The starting design was a 125-residue nanobody set against a glycosyltransferase family 2 protein from Heyndrickxia coagulans. All structures and binding outcomes described here came from computational prediction, and none was measured in a laboratory.

Target sequence: MKVSVILPVYNVANYLDDCMESLARQTLPAYEIIAVDDGSKDGSRKVLKKWAARLPQLKVIRQKHSGAPGGPRNKGLALATGDYIHFLDPDDYIDHGFYGSSFACIRKHDPRYRRDE

Starting nanobody: QVQLVESGGGLVQAGGSLRLACIASGRTSSISKTAWFRQAPGKEREFVAAISYLGFTTYYGESVKGRFTISRDNAKNTVYLQMNRLKPEDTAVYFCAAKISYNPNFRKPSAVDFWGQGTQVTVSS

The predicted pose of the binder on its target:
């Protein structure tokens, strides 16, 4: 099962380490992690750079602040190459067995899909 | 379903060092963070340090930053607290603590899911 995780990142430096560790310790790892930094002004970029050195599946994309979370989610979705899409907010986290079980929030990838806010 | 056993406490002169160990057993893969708290007589438990399950992220209370180092050996299910340049105000019972959830309030005793029995650290002047 190839899961693409899409992380819209904006000023969430205080939450990112827990979110990223929950992804890093999965018993069935995510296929790719696409973190879209929507022009963060806090330490979020520095935290993502730290984790990119540890997680080869982590891709960090930077863009100008879009004013809405839908922009970075759509950017991440356009870059996704996995079979399934998981939109994960960076102030959230997942159990270490999450991708090894069936959850309704994991969606089959449809290339025509767009997520608007 | 997680048991925590502390060791390494004792009596030490001010300026000295001690190394505490916390050995976890049971469902240790469910732990998100392991922490040290301390409690001086008549006071509430105070956050000292924490380390994430993978060991990539560490956290320190302001009073111990630069003097204490938390580390882990995952092969032994053991978390260490290296305490250097000890002061009489570091005198307390030191408790190992484990958290299951990834909860931003991990520094508060009420957020702890499992406690060890504690080990006494006494720093004489």
């Amino acid at each position: 099962m190839k899961v693409s995780v899409i992380l819209p990142v904006y000023n969430v430096a205080n939450y990112l380490d827990d979110c990223m560790e929950s992804l890093a310790r999965q018993t069935l790892p995510a296929y790719e992690i696409i973190a879209v930094d929507d022009g963060s002004k806090d330490g979020s970029r520095k935290v993502l750079k730290k984790w990119a050195a540890r997680l080869p599946q982590l891709k960090v994309i930077r863009q100008k602040h879009s004013g809405a979370p839908g922009g970075p989610r759509n950017k991440g979705l356009a870059l996704a190459t996995g079979d399934y899409i998981h939109f994960l907010d960076p102030d959230d986290y997942i159990d270490h067995g999450f991708y090894g079980s069936s959850f309704a929030c994991i969606r089959k990838h449809d290339p025509r899909y767009r997520r608007d806010e | 379903q997680v048991q925590l056993v502390e060791s390494g406490g004792g009596l030490v002169q001010a300026g000295g060092s001690l190394r505490l160990a916390c050995i976890a057993s049971g469902r240790t893969s469910s732990i998100s963070k392991t922490a040290w708290f301390r409690q001086a007589p008549g006071k509430e438990r105070e956050f000292v340090a924490a380390i994430s399950y993978l060991g990539f992220t560490t956290y320190y209370g302001e009073s111990v930053k630069g003097r204490f180092t938390i580390s882990r050996d995952n092969a032994k299910n053991t978390v260490y607290l290296q305490m250097n340049r000890l002061k009489p105000e570091d005198t307390a019972v030191y408790f190992c603590a484990a958290k299951i959830s990834y909860n931003p309030n991990f520094r508060k005793p009420s957020a702890v899911d499992f406690w060890g029995q504690g080990t006494q650290v006494t720093v004489s002047s």

Residues are numbered sequentially along each chain, without an antibody numbering scheme. The nanobody sat on a mostly helical surface, engaging it with all three binding loops. In CDR1, the backbones of Ser29 and Ile31 hydrogen-bonded to target Arg25, while Lys33 formed a salt bridge with target Asp18. In CDR2, Ser52 and the backbones of Tyr53 and Leu54 hydrogen-bonded to target Glu21. Binder Phe56 lay against target Trp51 and Arg54, and Thr57 against target Asp17. From CDR3, Tyr102 reached target Asp18, Arg25 and Tyr93.

Each mutant was built on, and compared with, the best design up to that point, called the baseline.

## Ser101→Lys

Ser101→Lys was expected to strengthen the complex. Both side chains merely grazed target Tyr93 from CDR3, and neighboring Tyr102 lost its backbone hydrogen bond to that residue, so the contacts did not explain the gain. A positive charge may have suited the acidic surface nearby. This mutant became the baseline.

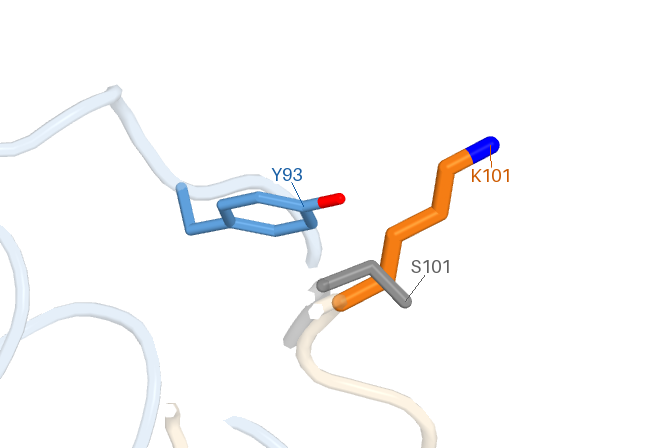
Ser101→Lys beside target Tyr93, with the old side chain in gray, the new one in orange and the target's residues in blue. The close-ups each come from a single predicted structure, whose polar contacts are dashed; a bond that most other predictions lack is treated as absent in the text.

## Phe56→Ala

Phe56→Ala made predicted binding much weaker. The CDR2 phenyl ring had rested on target Trp51 and Arg54, whose flat side chains make good partners for an aromatic group. Alanine's methyl could hardly cover that surface, which probably explained why the mutant could not be placed reliably. Phe56 was kept.

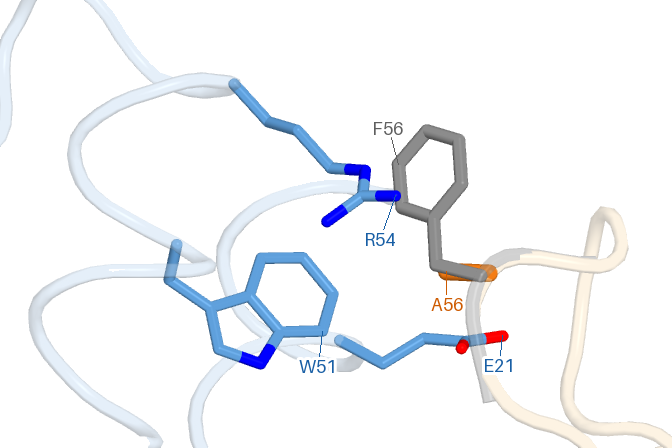
Phe56→Ala, laid onto the earlier pose, with target Glu21, Trp51 and Arg54.

## Leu54→Arg

In the model, Leu54→Arg appeared to leave the nanobody far worse at binding. Leucine had nestled against target Glu21, Ala24 and Arg25, and no dependable arrangement emerged without it. Although arginine might have paired with the glutamate, it presumably fitted this nonpolar contact poorly and brought like charge close to target Arg25. The baseline stood.

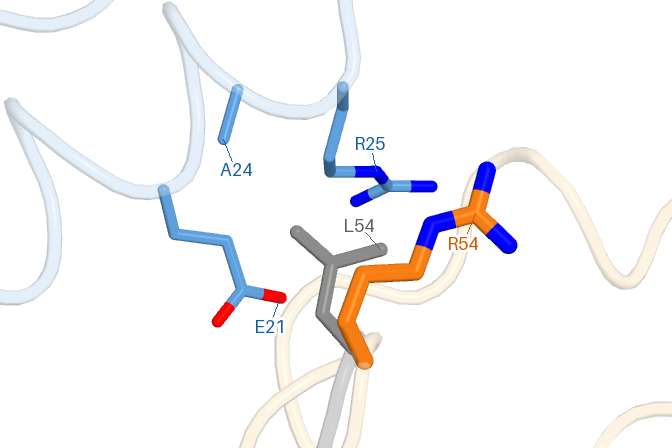
Leu54→Arg, superimposed on the earlier pose, with target Glu21, Ala24 and Arg25.

## Ser32→Asp and Tyr59→Ile

The predicted affinity of the Ser32→Asp, Tyr59→Ile mutant came out far behind the baseline, and its position on the target was uncertain. Both original residues were peripheral: Ser32 brushed target Glu21 and Arg25, and Tyr59 skimmed target Asp17 and Asp18. The new carboxylate may have been repelled by Glu21, or isoleucine may have supported CDR2 less well. Neither replacement was retained.

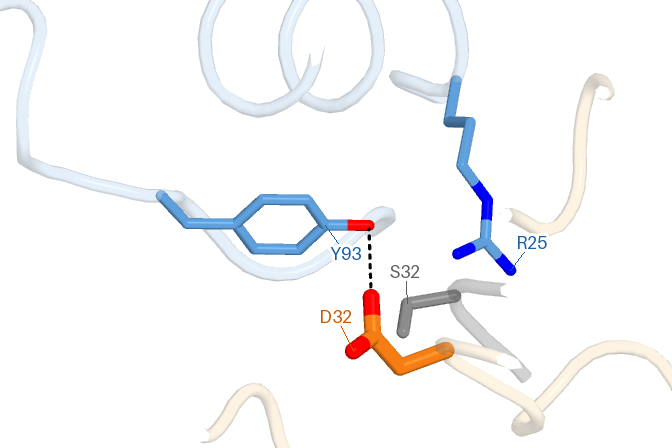
Ser32→Asp with target Arg25 and Tyr93.

## Tyr53→Gly and Leu54→Asn

Together, Tyr53→Gly and Leu54→Asn sharply reduced computed binding, leaving no convincing docked structure. Both original side chains had leaned on target Arg25, and both backbones had bonded to target Glu21. Glycine removed a ring and added flexibility, while asparagine put a polar amide in place of hydrocarbon. Either could have unsettled the loop, and both were discarded.

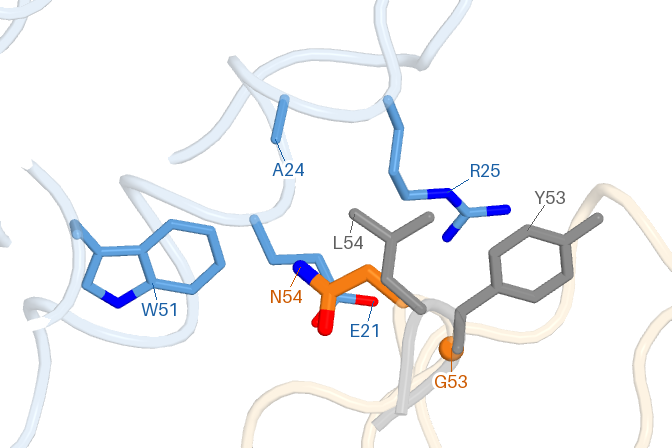
Tyr53→Gly and Leu54→Asn, overlaid on the earlier pose, with target Glu21, Ala24, Arg25 and Trp51.

## Ser52→Lys and Tyr59→Asn

Once Ser52→Lys and Tyr59→Asn were in the sequence, predicted affinity was much lower. Serine had offered a short hydrogen bond to target Glu21, whereas the mutant found no well-defined binding mode. Lysine had the complementary charge but may have been too long for the space. A contribution from Asn59 could not be excluded, and the baseline was unchanged.

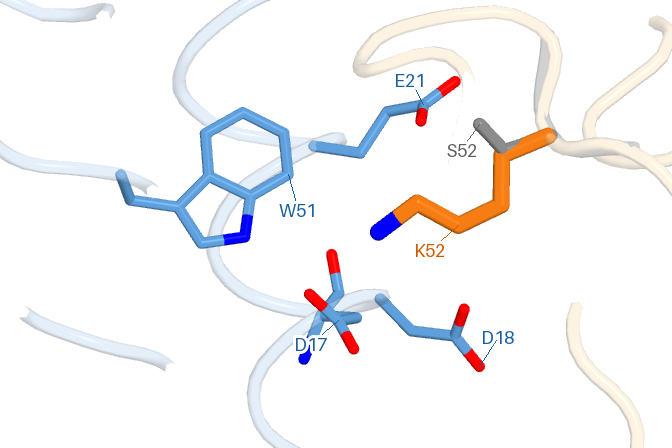
Ser52→Lys, placed on the earlier pose, with target Asp17, Asp18, Glu21 and Trp51.

## Tyr53→Asn and Tyr59→Trp

Tyr53→Asn with Tyr59→Trp was expected to weaken the complex greatly, and the model could not settle on an orientation. Asparagine lacked the broad ring that had lain on target Arg25, while tryptophan added bulk at the edge near target Asp17 and Asp18. The lost packing was a plausible cause, though it was not isolated. Both tyrosines stayed.

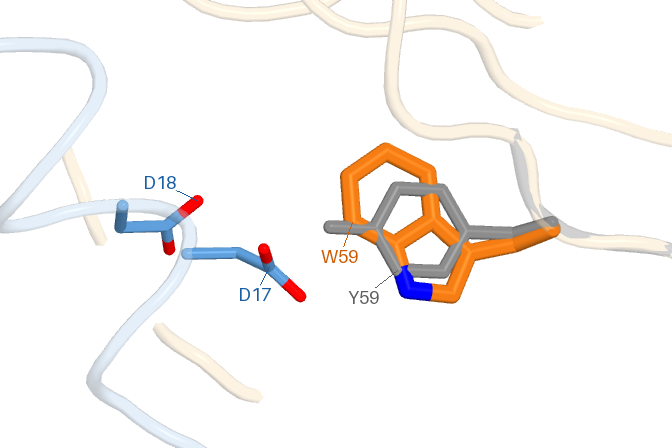
Tyr59→Trp, laid onto the earlier pose, with target Asp17 and Asp18.

## Ser52→Tyr

Ser52→Tyr made modelled binding far weaker, with no trustworthy complex to inspect. Tyrosine still had a hydroxyl, but carried it on a large ring, well beyond the point from which serine had bonded to target Glu21. This single replacement suggested that position 52 had little spare room, and it was dropped.

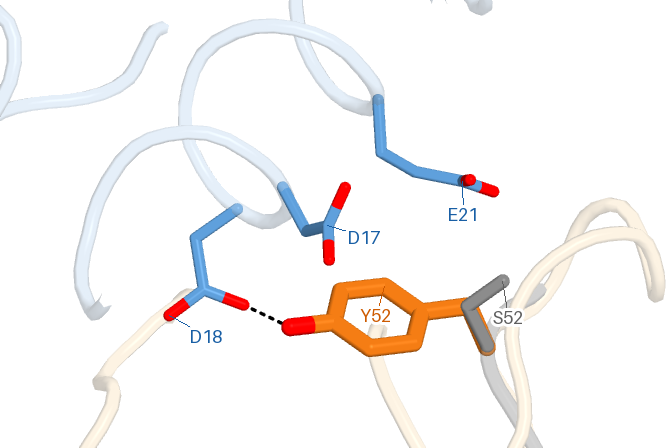
Ser52→Tyr with target Asp17, Asp18 and Glu21.

## Ser32→Leu and Tyr102→Lys

Ser32→Leu and Tyr102→Lys appeared to leave the nanobody worse at binding in the model. Tyr102 had lain against target Asp18 and Tyr93 and hydrogen-bonded to target Arg25. Lysine instead ran along target Asp91, Asp92 and Tyr93, bonding to the Asp91 backbone. Leu32 also met target Tyr93, as did the backbone of binder Ile100 through a new hydrogen bond. These additions apparently did not repay the lost links to the helix, and the pair was set aside.

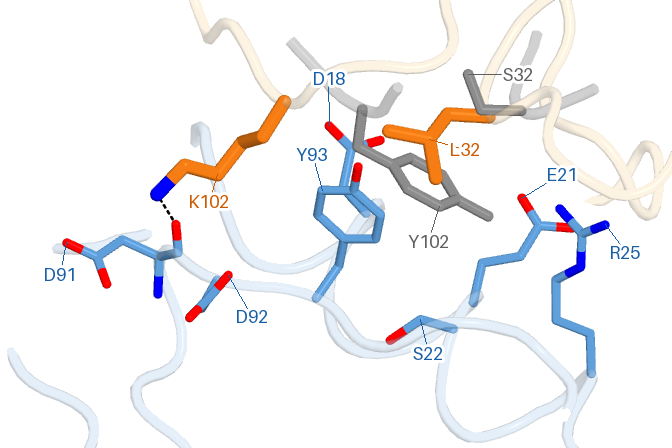
Ser32→Leu and Tyr102→Lys with target Asp18, Glu21, Ser22, Arg25, Asp91, Asp92 and Tyr93.

## Ser52→His and Tyr53→Lys

In predicted affinity, the Ser52→His, Tyr53→Lys mutant fell far short of the baseline, and its placement was unreliable. Histidine may have crowded the spot where serine met target Glu21, as suspected for the other large residues there. Lysine replaced the ring on target Arg25 with a potentially repulsive charge. Neither was carried forward.

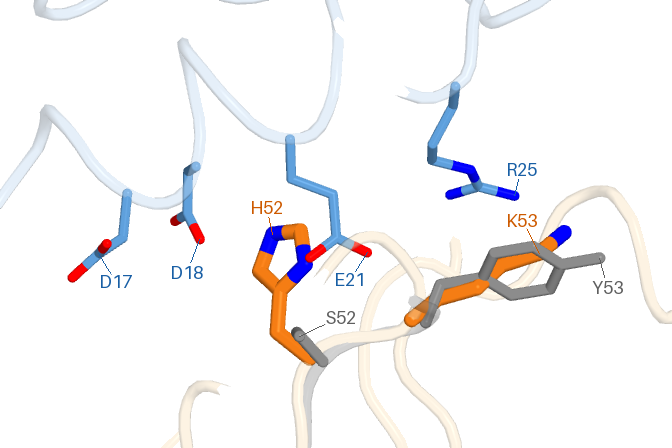
Ser52→His and Tyr53→Lys, superimposed on the earlier pose, with target Asp17, Asp18, Glu21 and Arg25.

## Phe56→Ser and Tyr59→Phe

The combination of Phe56→Ser and Tyr59→Phe cut computed binding severely and gave no credible docking. Position 59 lost only a hydroxyl, but position 56 lost the ring covering target Trp51 and Arg54. Given the earlier alanine result, that loss was probably sufficient. The baseline again stood.

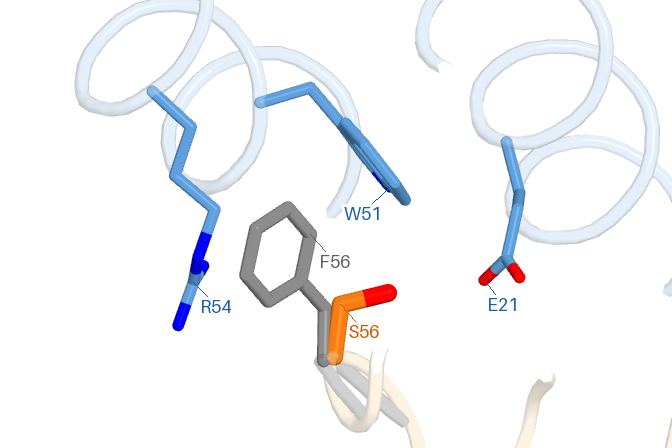
Phe56→Ser, overlaid on the earlier pose, with target Glu21, Trp51 and Arg54.

## Ser52→Gly and Thr57→Leu

With Ser52→Gly and Thr57→Leu in place, predicted affinity was higher. Glycine gave up the hydrogen bond to target Glu21 and remained only in glancing contact. Where threonine had rested on target Asp17 alone, leucine also reached target Glu21 and Trp51. Binder Phe56 gained contact with target Lys50, and Tyr102 with target Glu21. Removing one side chain may have made room for the other to pack more broadly. This mutant became the baseline.

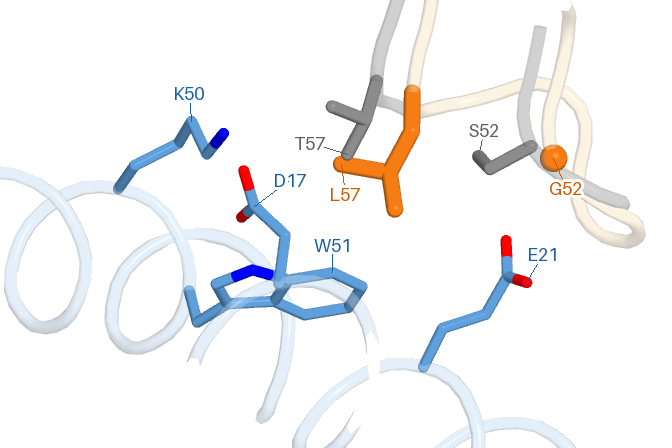
Ser52→Gly and Thr57→Leu with target Asp17, Glu21, Lys50 and Trp51.

## Leu57→Thr

The reversion Leu57→Thr was expected to weaken the complex considerably. Threonine kept the contact with target Asp17 but no longer reached target Glu21 or Trp51. In this Gly52 background, leucine's longer hydrophobic side chain therefore seemed important, and the baseline kept it.

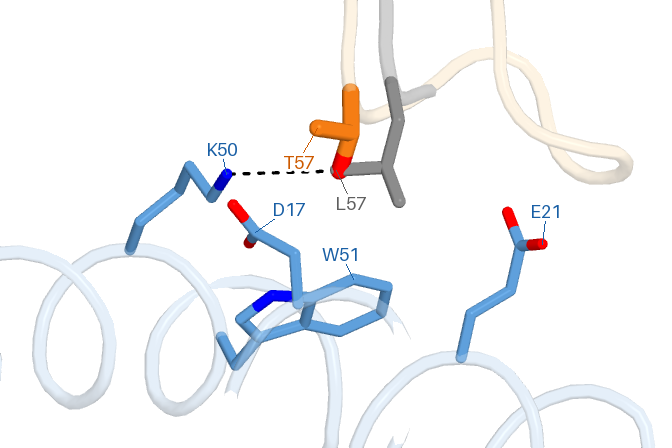
Leu57→Thr with target Asp17, Glu21, Lys50 and Trp51.

## Leu57→Thr and Lys99→Gln

Leu57→Thr together with Lys99→Gln made predicted binding stronger than in the baseline. Thr57 again rested only on target Asp17, and Phe56 lost its contact with target Lys50. Neither lysine nor glutamine at CDR3 position 99 touched the target consistently, so the contacts offered no explanation. Because the reversion alone had fared badly, the gain pointed to Gln99, perhaps acting through loop shape or the removal of a charge. Both replacements entered the new baseline.

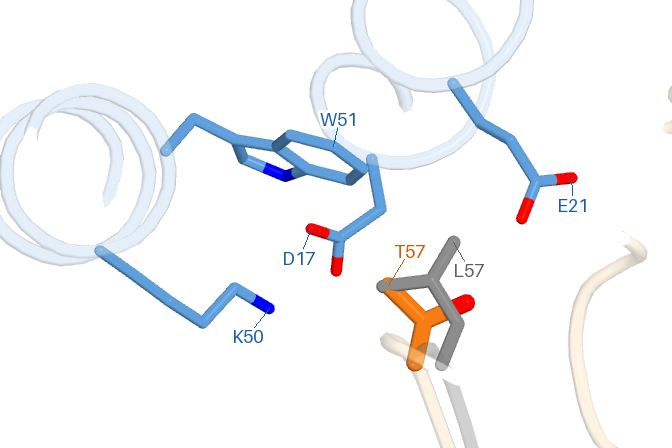
Leu57→Thr with target Asp17, Glu21, Lys50 and Trp51.

## Ser32→Gly and Tyr102→Pro

In the model, Ser32→Gly and Tyr102→Pro left the nanobody much worse at binding. Glycine brushed target Glu21 and Arg25 just as serine had. Proline still lay against target Asp18 and Tyr93, but lost the packing on Glu21 and the hydrogen bonds that tyrosine by then made to both Glu21 and Arg25. That loss was the likelier cause, although either replacement could have altered its loop. Neither was adopted.

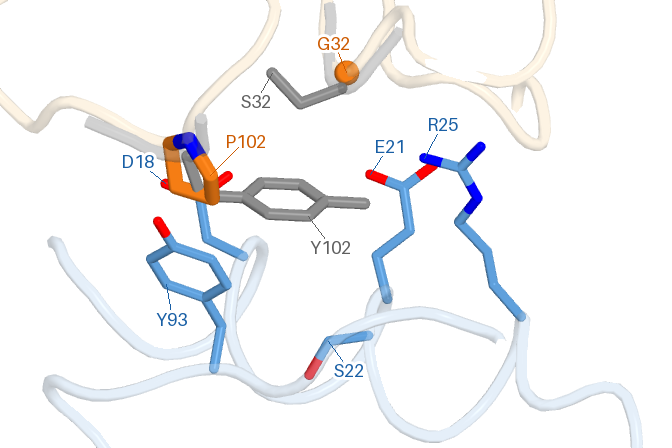
Ser32→Gly and Tyr102→Pro with target Asp18, Glu21, Ser22, Arg25 and Tyr93.

## What the target favored

The best design carried Ser52→Gly, Lys99→Gln and Ser101→Lys, with Thr57 restored. It was predicted to bind far better than the starting nanobody, with a confidently modelled interface that also placed binder Pro104 against target Tyr15.

Final nanobody: QVQLVESGGGLVQAGGSLRLACIASGRTSSISKTAWFRQAPGKEREFVAAIGYLGFTTYYGESVKGRFTISRDNAKNTVYLQMNRLKPEDTAVYFCAAQIKYNPNFRKPSAVDFWGQGTQVTVSS

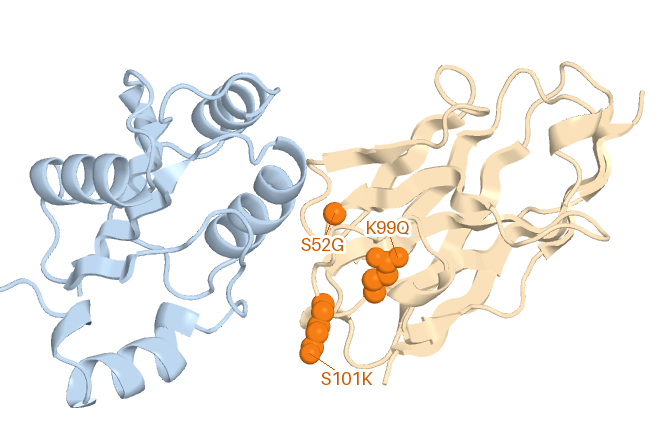
The whole final complex, with the target in pale blue, the binder in pale orange and side chains differing from the start as orange spheres.

The predictions favored a binder organized around target Glu21 and Arg25, held by backbone hydrogen bonds from CDR2 and CDR1, with Lys33 paired to target Asp18. The clearest side-chain preferences were for an aromatic ring at binder position 56, over target Trp51 and Arg54, and nonpolar leucine at 54, beside target Ala24. Tyrosines at 53 and 102 also appeared valuable, the first for packing and the second for hydrogen bonding as well, though both were changed only in double mutants.

Position 52 suited a small residue. Leucine was preferred at 57 alongside Gly52 and Lys99, but threonine served once Gln99 was present, and Leu57 with Gln99 went untested. Gln99 and Lys101 were favored despite little direct contact. Positions 32 and 59 were never varied alone, so their preferences remained open. The predictions argued against bulk at 52, against shrinking the ring at 56, and against placing positive charge at 53 or 54 next to target Arg25.